Researcher: The target is the DNA/RNA-binding protein Alba, from the TACK group.

Target sequence: MSEEKQKKPAKEEKTSKPTQTNENIVLIGKKPIMNYVVACLTFFNSGAQKVVIKARGRAISRAVDTVELLRRAFVKDLQLKGISIGTEEVTRGEGQKTNVSTIEITVAK

Starting nanobody, numbered sequentially along the chain: QLQLVESGGGLVQAGGSMRLSCAASRNTDGYVMGWHRQAPGKQRELVAKIYEGAILYADSVKGRFTISRDNTKNTVYLQMNSLKVEDTAVYYCAALDLDTNPSYWGQGTQVTVSS

Backbone model:
């Protein structure tokens, strides 16, 4: 008998991303890498000490690209505070569930 | 090779404003452009960088200095407001080519802030 914690709701319910995050978080998507570098710099220019870059699936390499461009072009002594990797269950359009790899990269000035 | 020529420096009273210009000998697309400064007896320090519209400022100048770029004139500017005596330095324009990683430097322009 498979009695499991059924029906873990997929994360797909995030029908709209909060436009006003209270964290110093940059979510990597399909935009040009410079857009995400600008987001990081905006946080740093506002006085933030740390920024968390998050990505999943195919965006993971772009998260690394973002951090490296930020370091090479702007913040040569950028500190890498940590990297967390994981797996997230996501629901695709028809309610189909799949697993996708995730990364969180924490950087500081 | 890329040549950079600064202009606009001089003497200014504390609290005043001044704008520096850096003319590049050719298009600077793909370069990180920036301003550094060196006060007497001190090490050269970053003031501001600009790359593809993204900007970073040194903490000591945030809110007072503005870097900007006019690609049609191959020119980078540094607008300096609310100047302090401690802003006195030789200001250098710099360009970094991210692909080949050489740095190019101008000859510098003196900014002197008197009390």
């Amino acid at each position: 008998m498979s009695e499991e914690k059924q029906k873990k709701p997929a994360k797909e319910e995030k029908t709209s991303k909060p436009t006003q995050t209270n964290e110093n978080i940059v979510l990597i998507g399909k935009k040009p890498i410079m857009n995400y570098v600008v987001a990081c710099l905006t946080f740093f220019n506002s006085g933030a000490q740390k920024v968390v870059i998050k990505a999943r699936g195919r965006a993971i390499s772009r998260a690394v690209d973002t951090v490296e461009l930020l370091r090479r072009a702007f913040v040569k002594d950028l500190q890498l505070k940590g990297i967390s990797i994981g797996t997230e269950e996501v629901t695709r359009g028809e309610g189909q569930k799949t697993n996708v790899s995730t990364i969180e990269i924490t950087v500081a000035k | 090779q890329l040549q950079l020529v600064e202009s606009g420096g001089g003497l200014v009273q504390a609290g005043g404003s001044m704008r520096l210009s850096c003319a590049a000998s050719r298009n600077t697309d793909g370069y990180v452009m920036g301003w550094h400064r060196q006060a007497p007896g001190k090490q050269r320090e970053l003031v501001a960088k600009i790359y593809e519209g993204a900007i970073l400022y040194a903490d000591s100048v945030k809110g007072r200095f503005t870097i900007s770029r006019d690609n049609t004139k191959n020119t980078v500017y540094l607008q300096m407001n609310s100047l302090k005596v401690e802003d006195t330095a030789v200001y250098y324009c710099a360009a970094l080519d991210l692909d080949t990683n050489p740095s190019y430097w101008g000859q510098g322009t003196q900014v002197t802030v008197s009390s």

Modeller: All structures and binding effects here are computed predictions, not measurements.

Researcher: The first step is I55L/Y57T/L98T, in CDR2 and CDR3. How does it fare?

Modeller: It ranks far lower than the start, which stays. Originally, binder Ile55 makes a backbone hydrogen bond to target Asn45, which binder Tyr57 grazes. Binder Leu98 rests against target Arg72 and Ala73, with a backbone hydrogen bond to that arginine. The variant cannot be placed reliably on the target, and no single edit can be blamed.

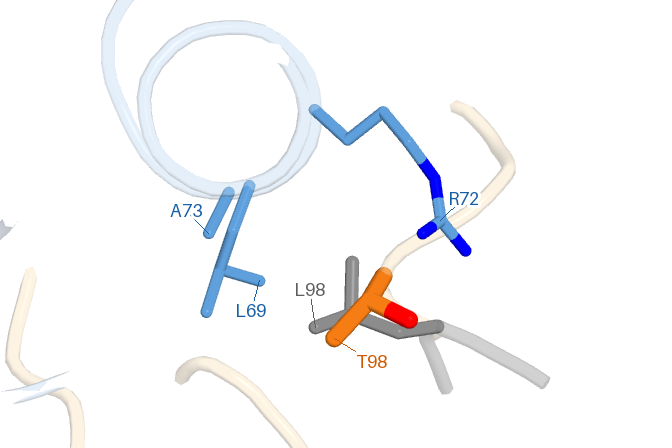
L98T overlaid on the earlier pose, with the old side chain gray, the new one orange, and target Leu69, Arg72 and Ala73 blue. Only one of the repeated predictions is pictured each time, with dashes for its possible hydrogen bonds; the text follows the consensus of the predictions, so the two can differ.

Researcher: What about E52W, in CDR2?

Modeller: It outperforms the start in silico and becomes the best design so far. Binder Glu52 lies against target Met34, whereas tryptophan only brushes it, so closer contact does not explain the gain. Removing a charge beside a hydrophobic side chain may help.

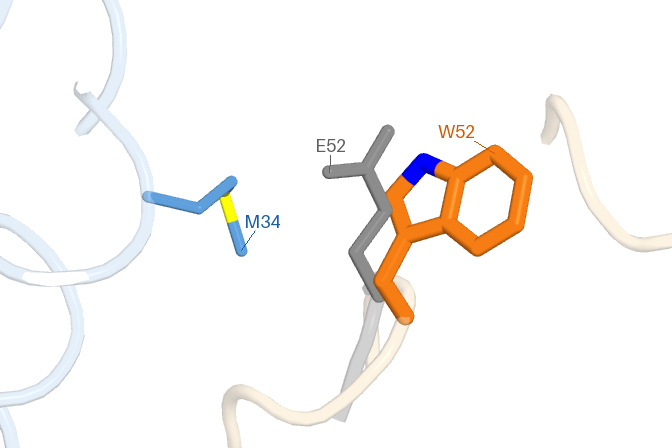
E52W beside target Met34.

Researcher: And I50M/I55N/L98K?

Modeller: That ranks far lower and is dropped. In CDR2, binder Ile50 skims target Phe74 and Ile55 bonds to target Asn45, while CDR3's Leu98 meets target Arg72 and Ala73. Afterwards, no dependable arrangement emerges. Lysine near arginine could be repulsive, but this step does not isolate it.

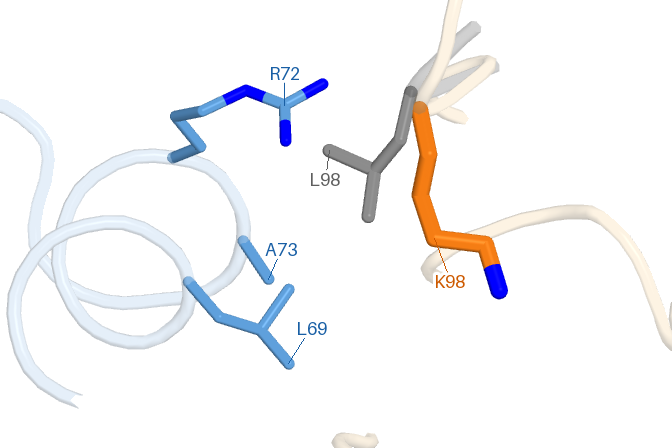
L98K overlaid on the earlier pose, with target Leu69, Arg72 and Ala73.

Researcher: What does L98D do alone?

Modeller: It is predicted to be very harmful, so leucine stays. With aspartate, the binder's placement becomes uncertain. A negative charge might seem suited to target Arg72, but this short, polar side chain probably cannot replace leucine's nonpolar contact with that residue and target Ala73.

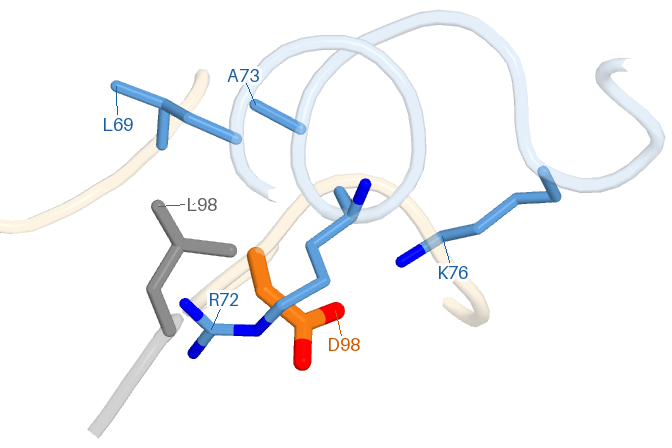
L98D superimposed on the earlier pose, with target Leu69, Arg72, Ala73 and Lys76.

Researcher: How does V32P, in CDR1, compare?

Modeller: It underperforms in silico, and valine is retained. Both residues sit against target Ala73, so the contacts leave the drop unexplained.

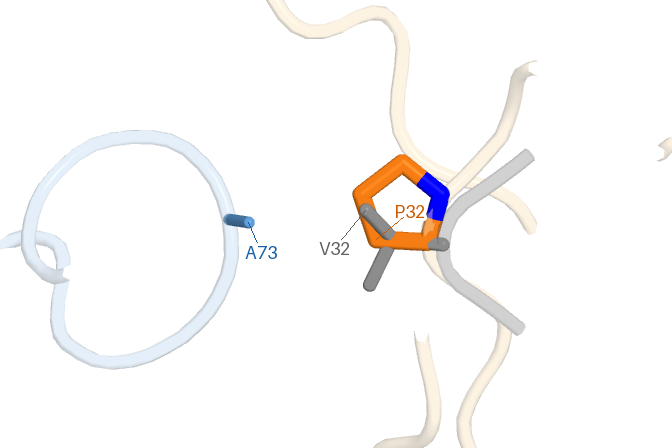
V32P beside target Ala73.

Researcher: What happens with Y51L/Y57L/N101Y?

Modeller: It ranks lower and is set aside. In CDR2, Leu51 keeps tyrosine's contacts with target Met34 and Phe74, and Leu57 keeps a backbone hydrogen bond that Tyr57 by now makes to target Asn45. In CDR3, Asn101 has no stable partner, while Tyr101 grazes target Lys76. Binder Trp52 and Leu98 also settle against target Met34 and Leu69, respectively, so added contacts need not improve a design.

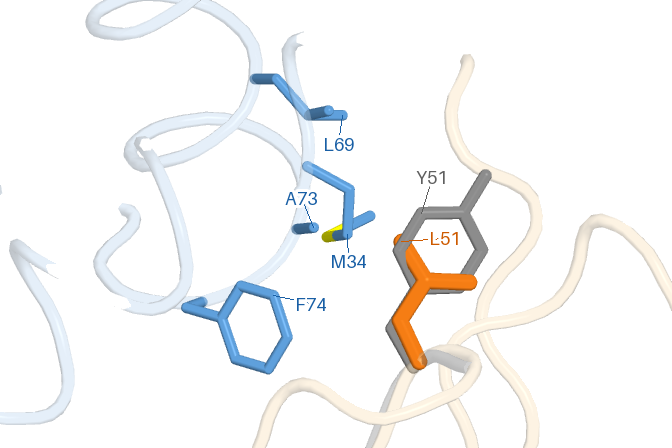
Y51L with target Met34, Leu69, Ala73 and Phe74.

Researcher: And S103D, in CDR3?

Modeller: It is predicted to be harmless, ranking about level, and is not adopted. Binder Ser103 has no lasting target contact, whereas aspartate forms a salt bridge with target Lys76. The cost of drawing both charges out of water may offset their attraction.

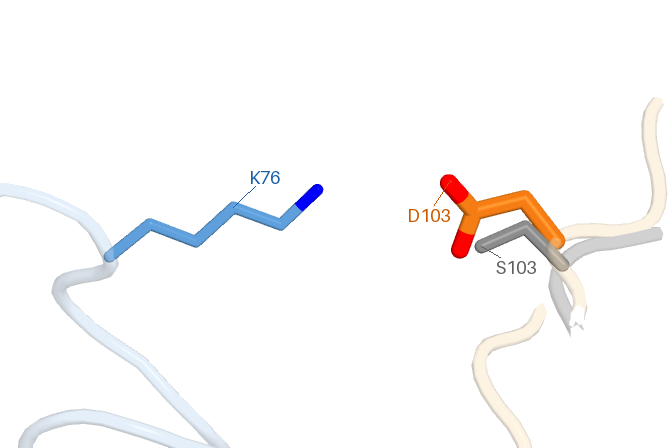
S103D beside target Lys76.

Researcher: What about Y51L by itself?

Modeller: It underperforms the best design so far in silico, so tyrosine stays. Either side chain contacts target Met34 and Phe74, but the broad aromatic ring may fit them better than branched leucine does. This edit could account for some of the drop with Y51L/Y57L/N101Y.

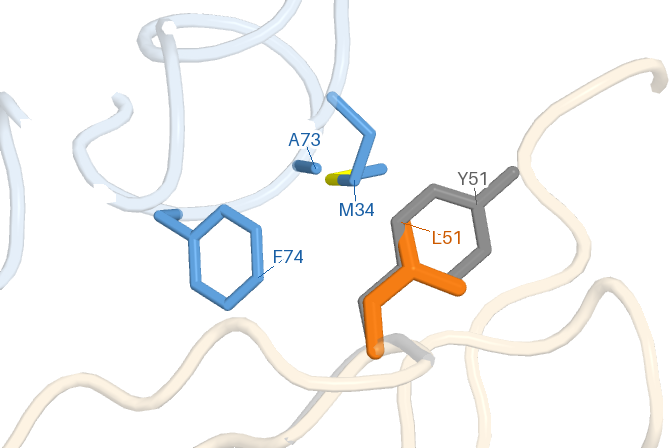
Y51L with target Met34, Ala73 and Phe74, the old binder overlaid on the new pose.

Researcher: How does V32P/W52M/P102K fare?

Modeller: It ranks higher, and all three edits are carried forward. Binder Pro32 keeps valine's contact with target Ala73, and Met52 nestles against target Met34, which tryptophan only brushes. CDR3 position 102 has no consistent target contact before or after, and binder Lys49 loses a hydrogen bond to the backbone of target Phe74. Flexible methionine may fit better, but no edit can be credited separately. V32P, unfavorable alone, can evidently belong to a favorable combination.

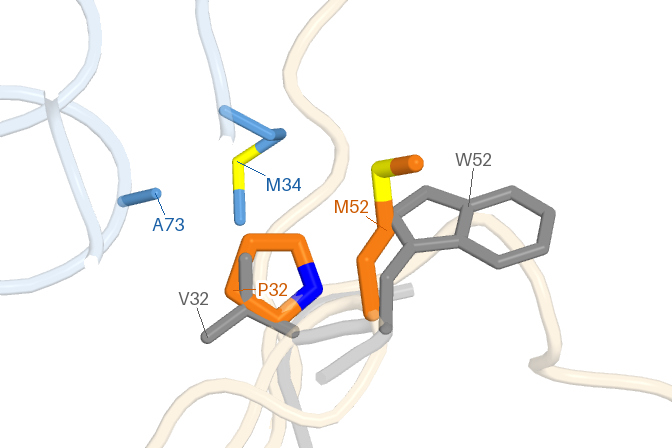
V32P/W52M with target Met34 and Ala73.

Researcher: What comes of P32A/Y51L/L56I?

Modeller: It underperforms badly in silico and is discarded. Beforehand, binder Pro32 contacts target Ala73, binder Tyr51 covers target Met34, Ala73 and Phe74, and CDR2's Leu56 meets target Leu41 and Phe74. The variant has no trustworthy placement. Reshaping several side chains may spoil the fit to this hydrophobic, helical surface.

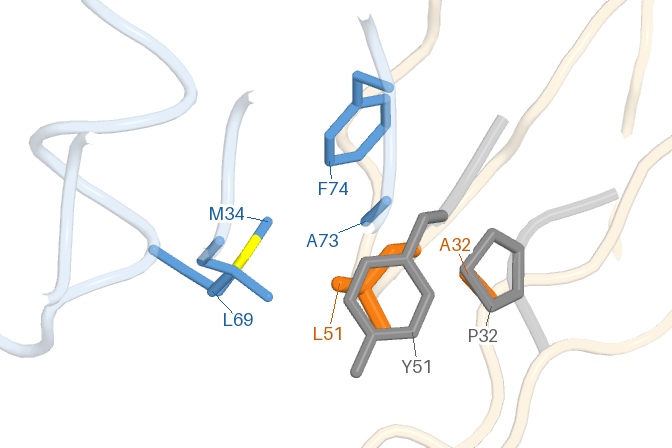
P32A/Y51L with target Met34, Leu69, Ala73 and Phe74.

Researcher: And M52S?

Modeller: It ranks about the same, so methionine remains. Serine still contacts target Met34, and binder Asn101 gains a hydrogen bond to target Arg72. A large hydrophobic side chain seems unnecessary at binder position 52.

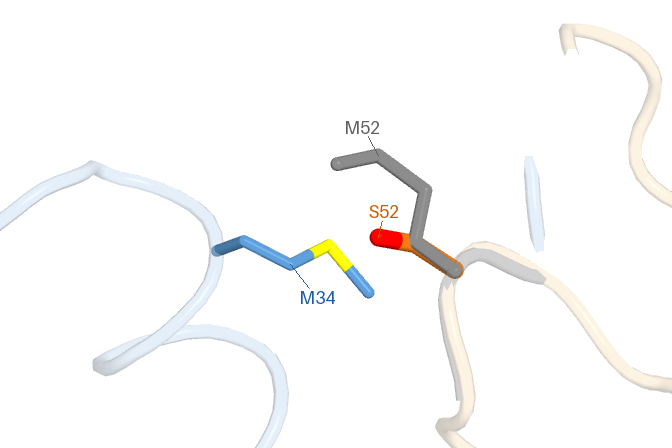
M52S beside target Met34.

Researcher: What does K49Y do in CDR2?

Modeller: It is predicted to be severely harmful and is not kept. Binder Lys49 leans on target Phe74, while the tyrosine variant has no reliable binding position. A rigid ring may not fit where lysine's slender, flexible chain does.

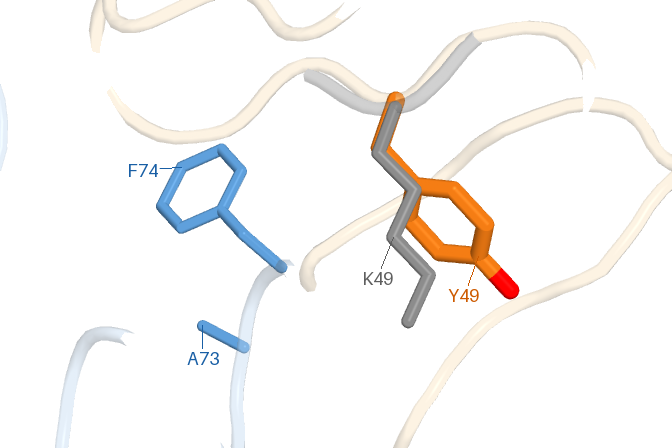
K49Y overlaid on the earlier pose, with target Ala73 and Phe74.

Researcher: How about Y51E/A54M/L96E?

Modeller: This step ranks far lower, leaving the best design so far unchanged. Before it, binder Tyr51 covers target Met34, Ala73 and Phe74, CDR2's Ala54 abuts that phenylalanine, and CDR3's Leu96 just reaches target Arg72. The new complex is too uncertain to read. Burying a charge at 51 or crowding 54 could be responsible, though neither is tested alone.

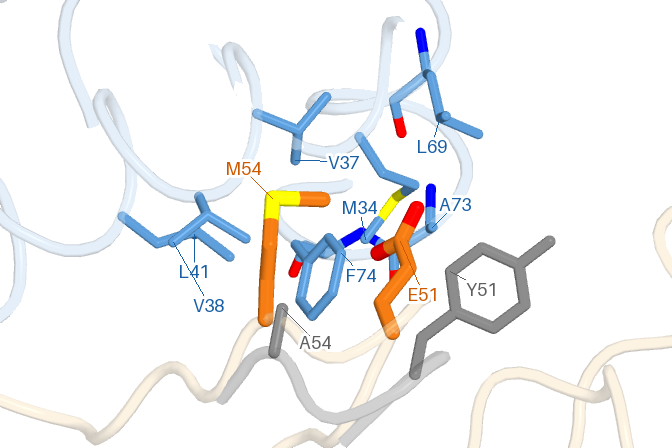
Y51E/A54M overlaid on the earlier pose, with target residues including Met34, Leu41, Ala73 and Phe74.

Researcher: And L96D?

Modeller: It is predicted to be helpful and joins the best design so far. Where leucine only skims target Arg72, aspartate lies against target Lys76 and forms a salt bridge with it. Binder Lys49 also gains contact with target Ala73, and binder Asn101 hydrogen-bonds to target Arg72. The charge pairing plausibly contributes, but S103D reaches the same lysine without benefit, so its location or the accompanying contacts probably matter.

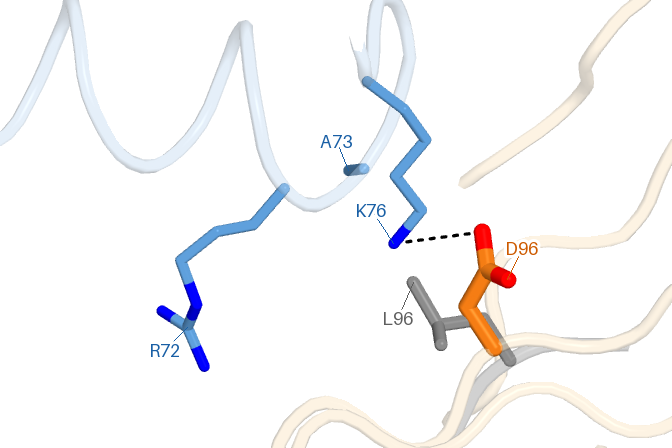
L96D with target Arg72, Ala73 and Lys76.

Researcher: Where does Y31L/M52R/S103D land?

Modeller: It ranks lower and is dropped. CDR1 position 31 has no persistent target contact either way. Binder Arg52 only grazes target Met34, giving up methionine's closer fit. Binder position 103 goes from brushing target Lys76 to a salt bridge with it, while binder Asn101 loses its bond to target Arg72. Charge at 52 may again be unwelcome, although these effects cannot be separated.

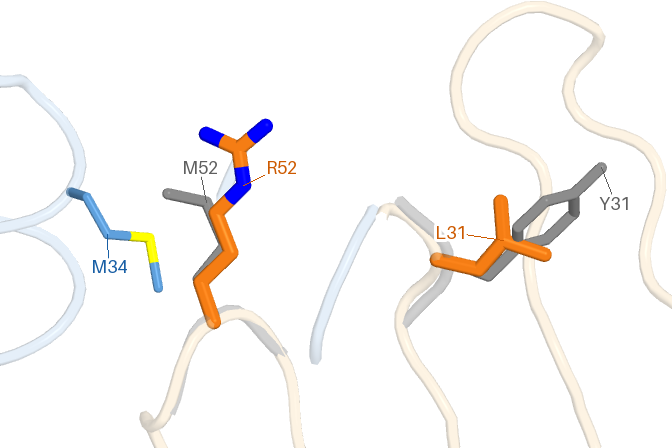
Y31L/M52R with target Met34.

Researcher: What about L98E?

Modeller: It underperforms by a wide margin in silico, so leucine stays. Glutamate forms a salt bridge with target Arg72 in place of leucine's packing and backbone hydrogen bond. Binder Lys49, Tyr51 and Asn101 lose their respective contacts with target Ala73, Met34 and Arg72, and Lys49 ends up near the like charge of target Lys76. As with L98D, the inference is that leucine helps seat the binder in a way an acidic residue cannot.

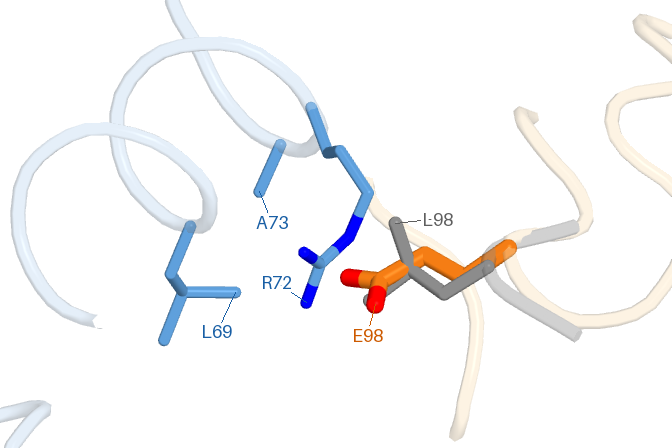
L98E with target Leu69, Arg72 and Ala73.

Researcher: How does D99L, in CDR3, compare?

Modeller: It is predicted to be harmful, and aspartate is retained. Binder Asp99 lightly touches target Arg72, whereas leucine finds no regular partner, and binder Lys49 loses contact with target Ala73. Aspartate may offer a longer-range attraction to the arginine or support the loop's shape.

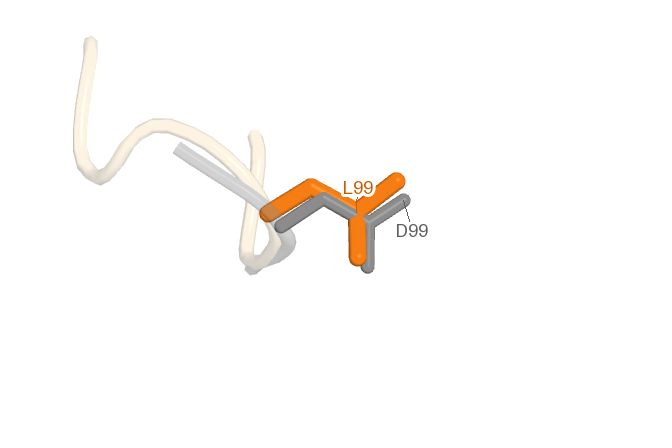
D99L, with no target residue near enough to be drawn.

Researcher: And Y51M/A54F/I55W?

Modeller: It ranks far lower and is not adopted. Before the edits, binder Tyr51 spans target Met34, Ala73 and Phe74, binder Ala54 adjoins that phenylalanine, and binder Ile55 has its backbone bond to target Asn45. Afterwards, no convincing complex is predicted. Losing the ring at 51 while adding bulk nearby may disrupt CDR2's fit, but each edit's share is unknown.

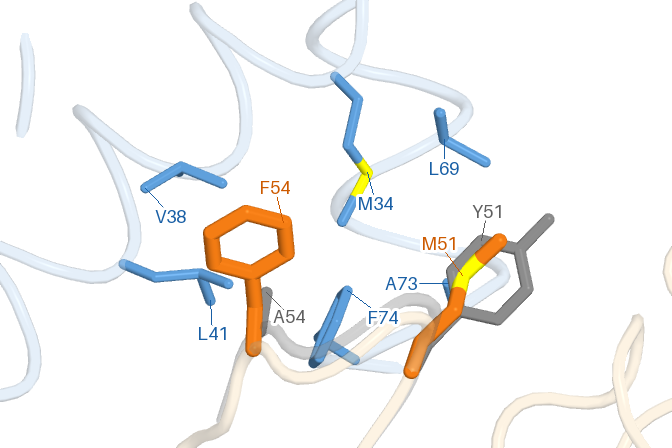
Y51M/A54F with target Met34, Val38, Leu41, Leu69, Ala73 and Phe74.

Researcher: Which design is best overall?

Modeller: The one carrying V32P/E52M/L96D/P102K, which ranks far higher than the start and has a confidently predicted interface.

Final sequence: QLQLVESGGGLVQAGGSMRLSCAASRNTDGYPMGWHRQAPGKQRELVAKIYMGAILYADSVKGRFTISRDNTKNTVYLQMNSLKVEDTAVYYCAADDLDTNKSYWGQGTQVTVSS

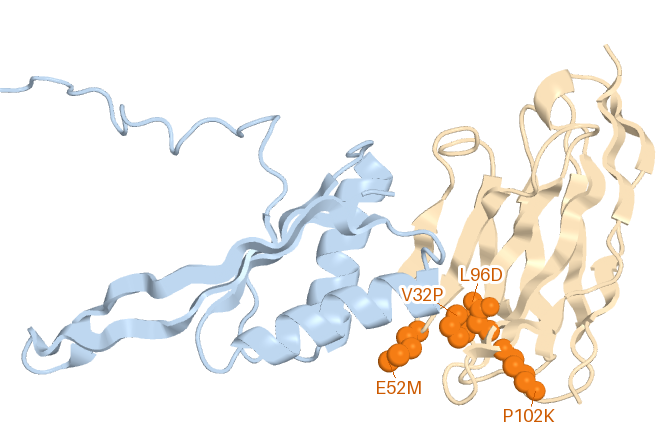
The whole final complex, with the target pale blue, the binder pale orange and side chains that differ from the start as orange spheres.

Researcher: What does this target want from a binder?

Modeller: The predictions favor close cover of the target's hydrophobic helical patch of Met34, Leu41, Ala73 and Phe74. On the binder, single edits support aromatic Tyr51 and flexible Lys49. Small Ala54 and nonpolar Leu56 also cover the patch, though they are varied only in combinations. Position 52 accepts methionine or serine and seems best uncharged, while proline at 32 is favored only together with other edits.

In CDR3, the predictions favor Leu98 against target Arg72, acidic Asp96 paired with target Lys76, and keeping Asp99. Polar contacts complete the modelled interface: binder Asn101 bonds to target Arg72, binder Ile55, Tyr57 and Lys62 bond to target Asn45, and the binder's framework Asp59 engages target Gln49 and Lys109.

They disfavor acidic residues at binder position 98, tyrosine at 49 and leucine at 51 or 99, as well as the combinations that enlarge 54. A new salt bridge is not enough by itself, and here it is a poor trade for Leu98's nonpolar contact.